Point mutations in a nanobody modeled against Cupriavidus CheY

The target is the chemotaxis protein CheY from Cupriavidus.

Target sequence: MVAVIDDDPTIVESISDLLASVGHATLCFATATALLECPYLDAIACLISDIRMPVINGWQLAAILQQRRPGLQVVLMTAHDPAECGTHALPPDSVRILRKPFEAQQLLSAVEHAIGSRR

Starting nanobody, numbered sequentially rather than by an antibody scheme: QVQLVEYGGGSVQAGGYLRLSCVASGSISNIIAMGWYRQAPGKERELVASIVTGDVTNYADSVKGRFTISRDNAKNTVYLQMNSLKPEDTAVYYCAALDIRAAEYNYWGQGTQVTVSS

Predicted starting complex, target first:
């Protein structure tokens, strides 16, 4: 199961539809705290999240999840160079960066590689 | 149920430094983030810096490279080291904490004044 976080419901719907087309079930969230409170958190294999979010950004969310769900893989979406996001604390093997704009195949490849790398 | 108390505010000349601290007490087990906000007269309150479990930080662009947030979990304390202070940094600085069940920071300290003179 793949979690998708973005406050834009059209982006969430587009990603959810794309993932469903290749057989991935999705859970959709508008905020990081909604994901963290989710009773199905243990069933999530991969998270797709925007980096720039209010309150808890994508890097911070990945760090929280490393402690709560060490096997969870994260794909962070950014419009900016990842080096310019200003954080270096996250483990590189559990987090991938996907730069906007991206093609459908780039998203699918990132998700399928992340799911294949689970530990 | 969570109390936040700020220390370390004051007056300093431009180019100087201050270190703020925020001590958290009470029912803190659900707190997933702590941070510092500031509010200058006539302006909206803005994020300065925040820190979560795993010590991943976030900074406002205006303070990157000058301010450093850190924490000491044994003391339930979060620090803001403010270097190379500018008059534009003059504001009331608030410590804030985020409960996992909230959509926004929901615990706030009383605020501490920071004044940077030319």
């Amino acid at each position: 199961m793949v979690a998708v976080i973005d406050d834009d419901p059209t982006i969430v719907e587009s990603i959810s539809d794309l993932l469903a087309s290749v057989g991935h079930a999705t859970l959709c969230f508008a905020t990081a705290t909604a994901l963290l409170e989710c009773p199905y958190l243990d069933a999530i294999a991969c998270l797709i999240s925007d980096i720039r979010m209010p309150v808890i950004n994508g890097w911070q969310l990945a760090a929280i999840l490393q402690q709560r769900r060490p096997g969870l893989q994260v794909v962070l979406m950014t419009a900016h160079d990842p080096a310019e996001c200003g954080t270096h604390a996250l483990p590189p093997d559990s987090v991938r960066i996907l730069r906007k704009p991206f093609e459908a195949q780039q998203l699918l490849s990132a998700v399928e590689h992340a799911i294949g790398s689970r530990r | 149920q969570v109390q936040l108390v700020e220390y370390g505010g004051g007056s300093v000349q431009a180019g100087g430094y201050l270190r703020l601290s925020c001590v958290a007490s009470g029912s803190i087990s659900n707190i997933i983030a702590m941070g510092w906000y500031r509010q200058a007269p006539g302006k909206e309150r803005e994020l300065v810096a925040s820190i979560v479990t795993g010590d991943v930080t976030n900074y406002a662009d205006s303070v990157k490279g000058r301010f450093t947030i850190s924490r000491d979990n044994a003391k339930n304390t979060v620090y803001l080291q403010m270097n190379s202070l500018k008059p534009e940094d003059t504001a009331v600085y608030y410590c804030a904490a985020l409960d996992i069940r909230a959509a926004e920071y929901n615990y706030w300290g009383q605020g501490t004044q920071v004044t940077v003179s030319s």

All structures and effects on binding are computational predictions and have not been measured by experiment.

Trial 1 introduces V52T, which ranks far worse than the starting sequence. Val52, in CDR2 of the binder, rests against Gln60 and Ile64 on a target helix, whereas the threonine variant cannot be placed reliably on the target. Threonine has nearly the shape of valine but exchanges a methyl for a hydroxyl, which suggests that this site tolerates polarity poorly.

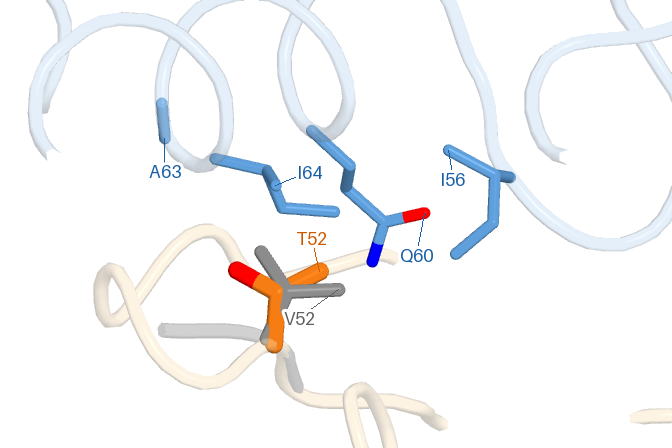
V52T overlaid on the parent's pose, with the old side chain in gray, the new one in orange and target Ile56, Gln60, Ala63 and Ile64 in blue. Throughout, dashed lines are the polar contacts of just the one model drawn; only those that persist from model to model count as bonds in the text.

In trial 2, T53E is favored by the calculation. The original CDR2 threonine lies against target Gln67, while the glutamate forms a salt bridge with the neighboring Arg68. A longer, negatively charged side chain can reach and complement the arginine, which probably accounts for the gain. T53E is carried forward, and this variant becomes the parent sequence, the one from which new variants are made and against which they are compared.

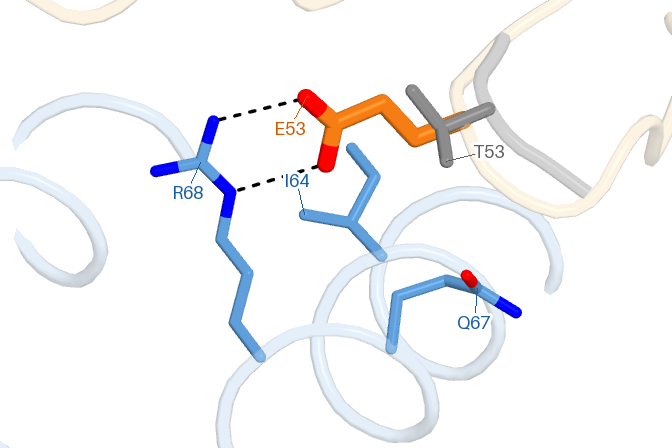
T53E beside target Ile64, Gln67 and Arg68.

Trial 3, Y105F, leaves predicted affinity about the same. Tyrosine and phenylalanine at this CDR3 position both contact Val55 in a target loop, so the ring appears to supply the interaction with little help from the hydroxyl. The parent sequence keeps Tyr105.

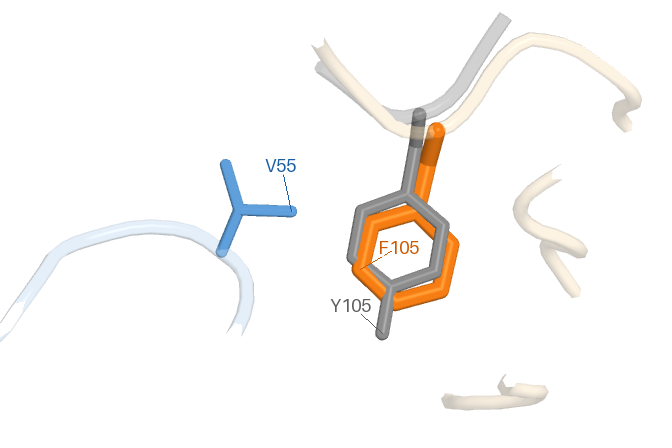
Y105F beside target Val55.

With V56I, in trial 4, the ranking is essentially unchanged. Binder Val56 in CDR2 sits against target Trp59, Gln60 and Ala63. Isoleucine covers the same residues and shows a backbone hydrogen bond to Gln60, without a net benefit. Either branched hydrophobic residue seems to fit, and valine is retained.

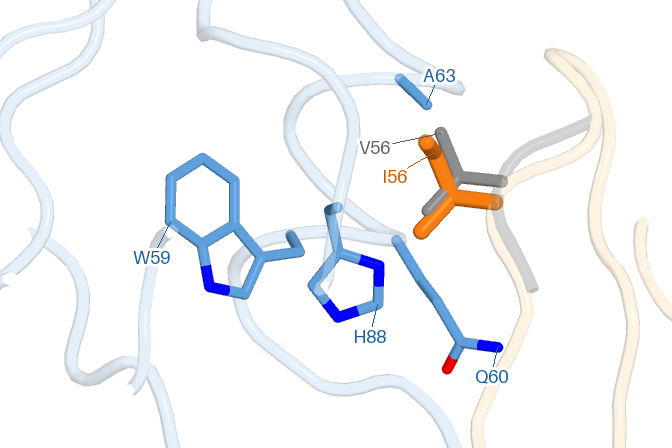
V56I with target Trp59, Gln60, Ala63 and His88.

Trial 5 tests I32P, which is expected neither to help nor to hurt. Ile32, in CDR1, only grazes target Leu36, Ile64 and Arg68. Proline settles against target Ile64, as does binder Glu53 in this variant, but the closer packing brings no clear advantage and the mutation is not kept.

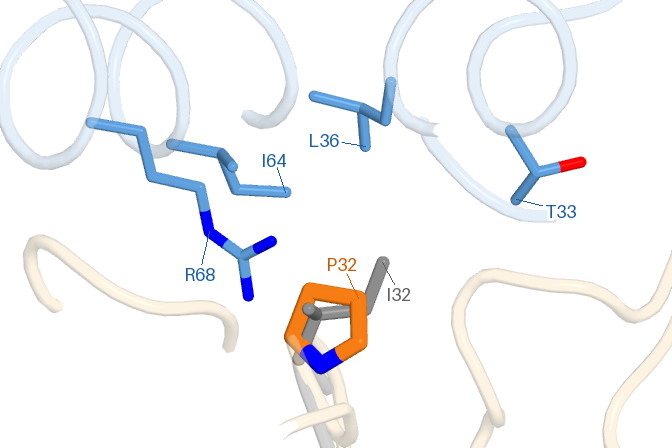
I32P with target Thr33, Leu36, Ile64 and Arg68.

In trial 6, V52Y causes predicted affinity to fall sharply. The fit of binder Val52 against target Gln60 and Ile64 gives way to a model with no dependable binding orientation. A plausible reading is that the space beside the helix suits a compact nonpolar group and cannot take a phenol ring.

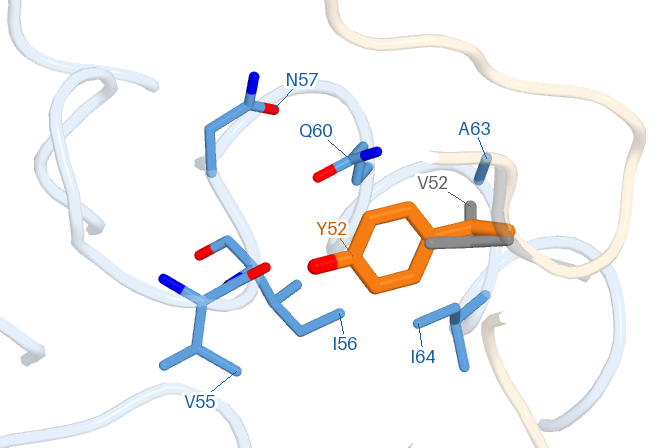
V52Y overlaid on the parent's pose, with target Val55, Ile56, Asn57, Gln60, Ala63 and Ile64.

Trial 7, L98W, is strongly disfavored by the calculation. In the parent sequence, Leu98 of CDR3 makes a hydrophobic contact with Ile56 in the target loop. With tryptophan, the arrangement of the complex is uncertain. The indole is also largely nonpolar, so its size and rigid, flat shape are the likelier problem.

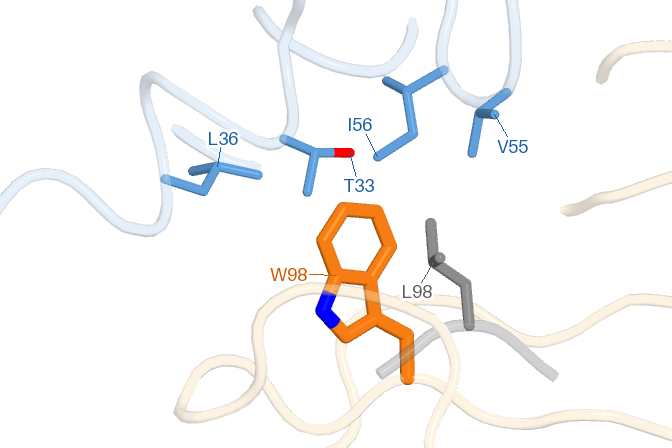
L98W with target Thr33, Leu36, Val55 and Ile56.

Trial 8 makes E53Y, and the variant ranks much worse. The salt bridge from binder Glu53 to target Arg68 is removed, and no reliable pose emerges. Loss of charge is probably only part of the reason, because the starting design docks with a neutral threonine here. The bulk of the ring may add a penalty of its own.

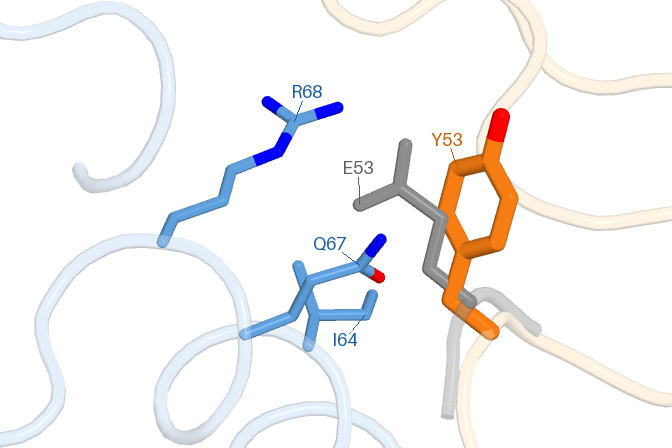
E53Y beside target Ile64, Gln67 and Arg68.

I100W, in trial 9, is expected to hurt binding severely. Ile100 of CDR3 leans on target Arg68 in the parent sequence, and on target Leu36 in the starting model. The tryptophan variant is too uncertainly positioned for contacts to be assigned. A large ring may not fit between these helical residues, although a single substitution says little about what else would.

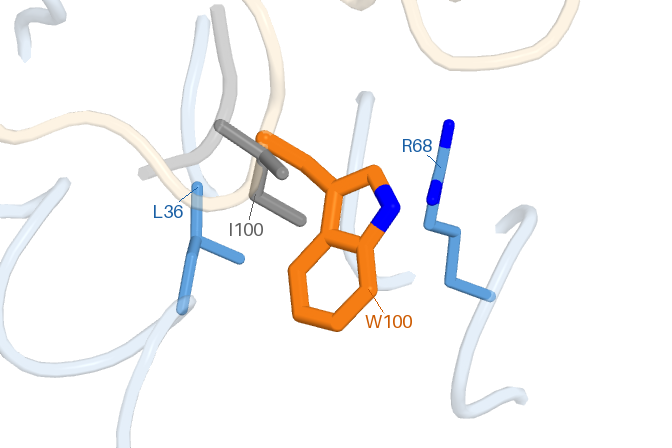
I100W with target Leu36 and Arg68.

In trial 10, V52H ranks far below the parent sequence. Where binder Val52 meets target Gln60 and Ile64, histidine yields no trustworthy model of the interface. It is both larger and more polar than valine, so it may combine the drawbacks inferred for tyrosine and threonine.

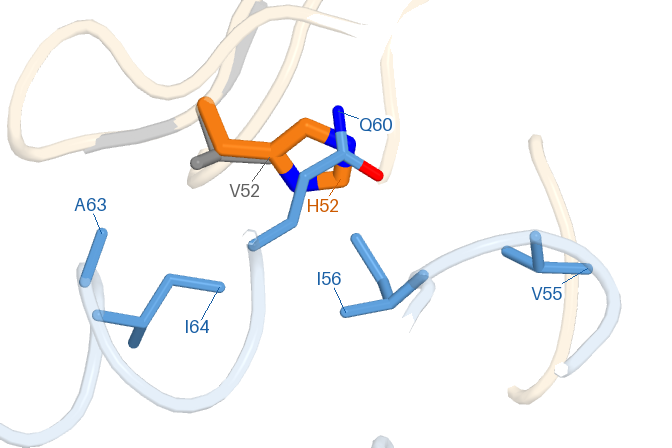
V52H overlaid on the parent's pose, with target Val55, Ile56, Gln60, Ala63 and Ile64.

Trial 11 introduces T57S, and predicted affinity rises. Threonine and serine at this CDR2 position are both only marginally in contact with target Gln60, so the local contacts do not explain the result. Elsewhere, binder Glu53 gains packing against target Ile64 and Arg68. Removing a methyl group may let the loop seat itself differently, which would be an indirect effect. T57S joins T53E in the parent sequence.

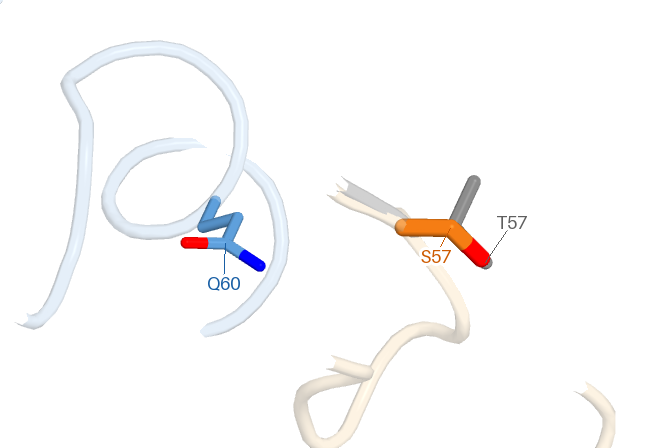
T57S beside target Gln60.

In trial 12, G54A ranks better than the parent sequence. Gly54 of CDR2 scarcely reaches target Ala63 and Gln67, whereas alanine fits against both. The added methyl probably fills a small gap on the helix surface and may also restrain the loop. In CDR3, Leu98 gains contact with target Thr33 and Ile100 with target Glu37. Binder Glu53 loses its packing against target Arg68 but retains the salt bridge. G54A is carried forward with T53E and T57S.

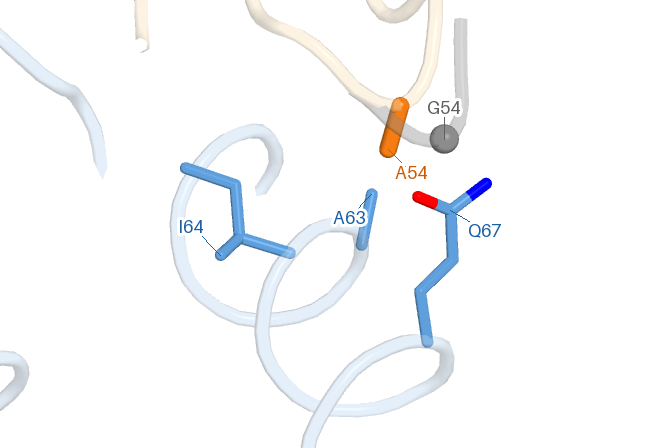
G54A with target Ala63, Ile64 and Gln67.

Trial 13, V52F, is heavily disfavored. Binder Val52 still contacts target Gln60 and Ile64 in the updated parent sequence, and the phenylalanine variant has no well-defined placement. Because phenylalanine lacks the hydroxyl of tyrosine, the result suggests that aromatic bulk is enough to disrupt this site, even without added polarity.

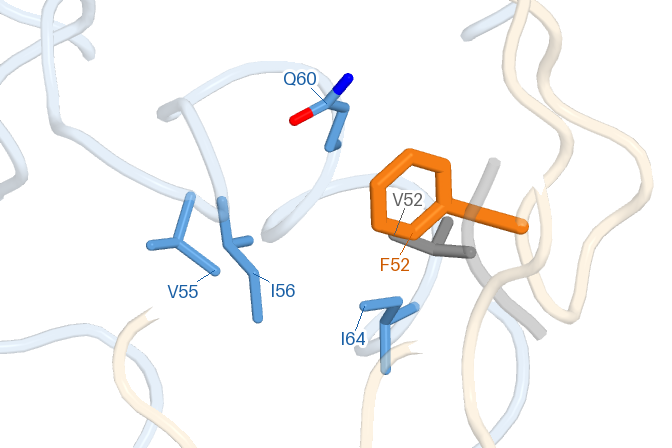
V52F with target Val55, Ile56, Gln60 and Ile64.

With D99G, in trial 14, predicted affinity falls steeply. Asp99 of CDR3 only brushes target Thr33, and glycine makes no persistent contact with the target. Its neighbors are also affected, as binder Leu98 loses target Thr33 and binder Ile100 loses target Glu37. Aspartate may therefore hold the loop in a shape that presents these side chains, a role that flexible glycine would fill poorly.

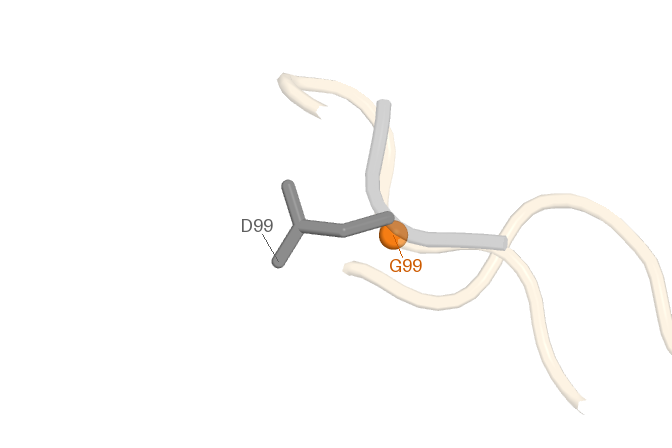
D99G in the binder, with no target residue near enough to be drawn.

Trial 15 tests D99I, which also ranks far worse. The slight contact of the aspartate with target Thr33 is not replaced by any stable one, and binder Leu98 again comes away from Thr33. Isoleucine is conformationally restricted, so flexibility alone cannot explain both results. The loop more likely depends on the charge or hydrogen bonding of aspartate.

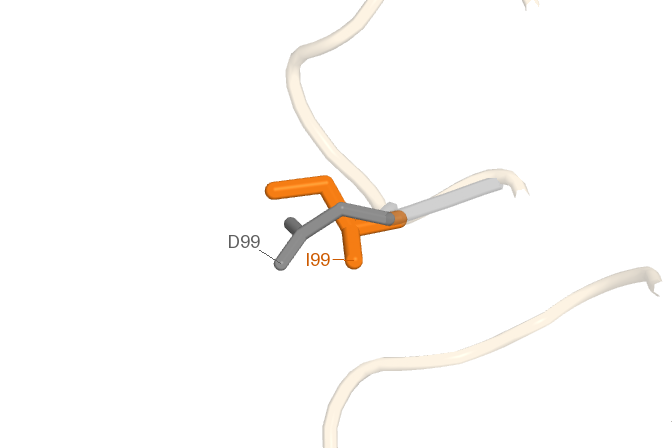
D99I in the binder, with no target residue within drawing range.

In trial 16, L98T is expected to hurt considerably. Binder Leu98 now spans target Thr33, Val55 and Ile56, while the threonine variant finds no convincing binding mode. A shorter, partly polar side chain presumably cannot cover this mostly hydrophobic patch.

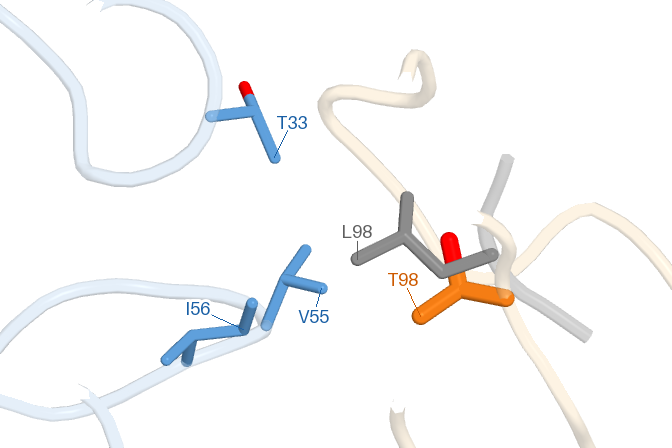
L98T with target Thr33, Val55 and Ile56.

Trial 17 introduces Y105R, which the calculation strongly disfavors. Binder Tyr105 lies against target Val55, but arginine forms no lasting contact. Other CDR3 contacts shift as well. Binder Glu104 now touches target Thr31 and hydrogen bonds to Thr33, including its backbone, while binder Arg101 loses target Glu37 and binder Ala102 loses its backbone hydrogen bond to Thr33. The new interactions apparently do not compensate. Together with the neutral Y105F, this suggests that an aromatic ring on Val55 helps keep the loop in position.

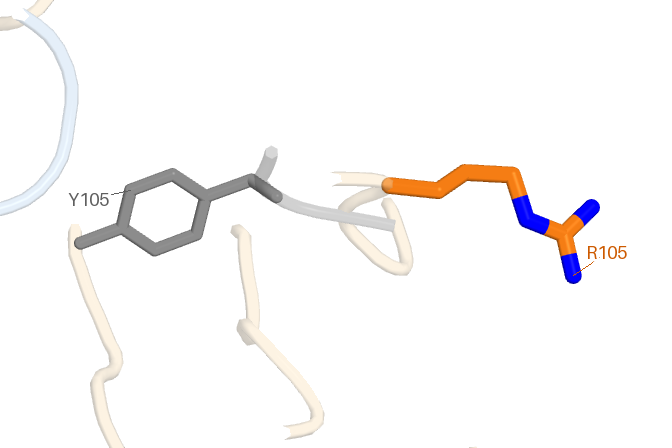
Y105R with the parent binder overlaid on the variant's pose and no target residue near enough to be drawn.

In trial 18, L98N lowers predicted affinity by a wide margin. The contacts of binder Leu98 with target Thr33, Val55 and Ile56 give way to an unreliable model of the complex. Asparagine is close to leucine in size but polar. Taken with L98W and L98T, this points to a need for both moderate size and hydrophobic character.

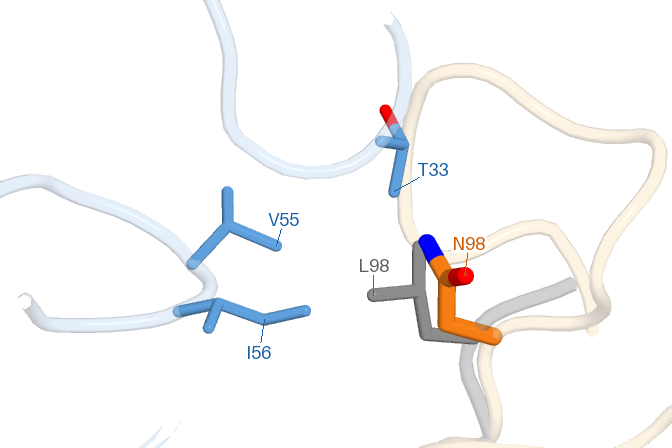
L98N overlaid on the parent's pose, with target Thr33, Val55 and Ile56.

The best design overall is T53E/G54A/T57S. It ranks far better than the starting nanobody, and its interface is predicted with confidence.

Final sequence: QVQLVEYGGGSVQAGGYLRLSCVASGSISNIIAMGWYRQAPGKERELVASIVEADVSNYADSVKGRFTISRDNAKNTVYLQMNSLKPEDTAVYYCAALDIRAAEYNYWGQGTQVTVSS

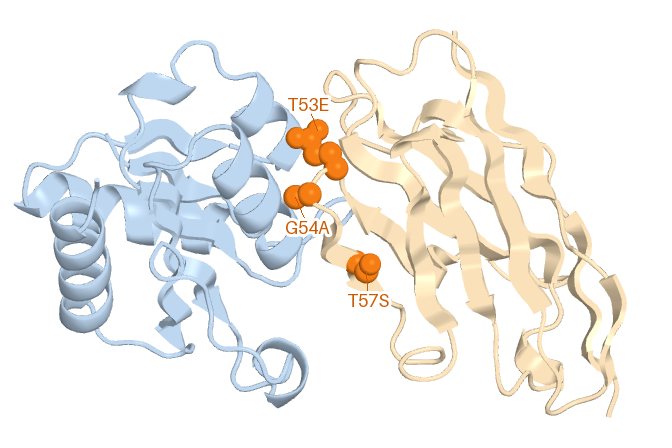
The final complex, with the target in pale blue, the binder in pale orange and the side chains changed by T53E/G54A/T57S as orange spheres.

The predictions favor a binder that lays compact CDR2 side chains along the target helix from Gln60 to Arg68. Binder position 52 calls for a small nonpolar residue against target Gln60 and Ile64, with valine preferred to every alternative tried. Glutamate is favored at 53 to pair with target Arg68, and alanine at 54 to meet target Ala63 and Gln67. Valine or isoleucine serves at 56, and serine is preferred to threonine at 57, probably indirectly. Binder Ser50 and Asn58 hydrogen bond to target Gln60 and Asn57, respectively, although their importance is untested. In CDR1, Ile32 touches target Ile56 in the final model, and proline is tolerated there in an earlier parent sequence.

In CDR3, the predictions favor leucine at 98 against target Thr33, Val55 and Ile56, isoleucine at 100 against target Leu36 and Glu37, and an aromatic ring at 105 on target Val55. Binder Arg101 and the backbone of Ala102 add contacts with target Glu37 and Thr33, respectively, and binder Asp99 is best retained despite making little direct contact. The changes to avoid, according to the models, are aromatic rings at binder positions 52, 53, 98 and 100, polar residues at 52 and 98, glycine or isoleucine at 99, and arginine at 105.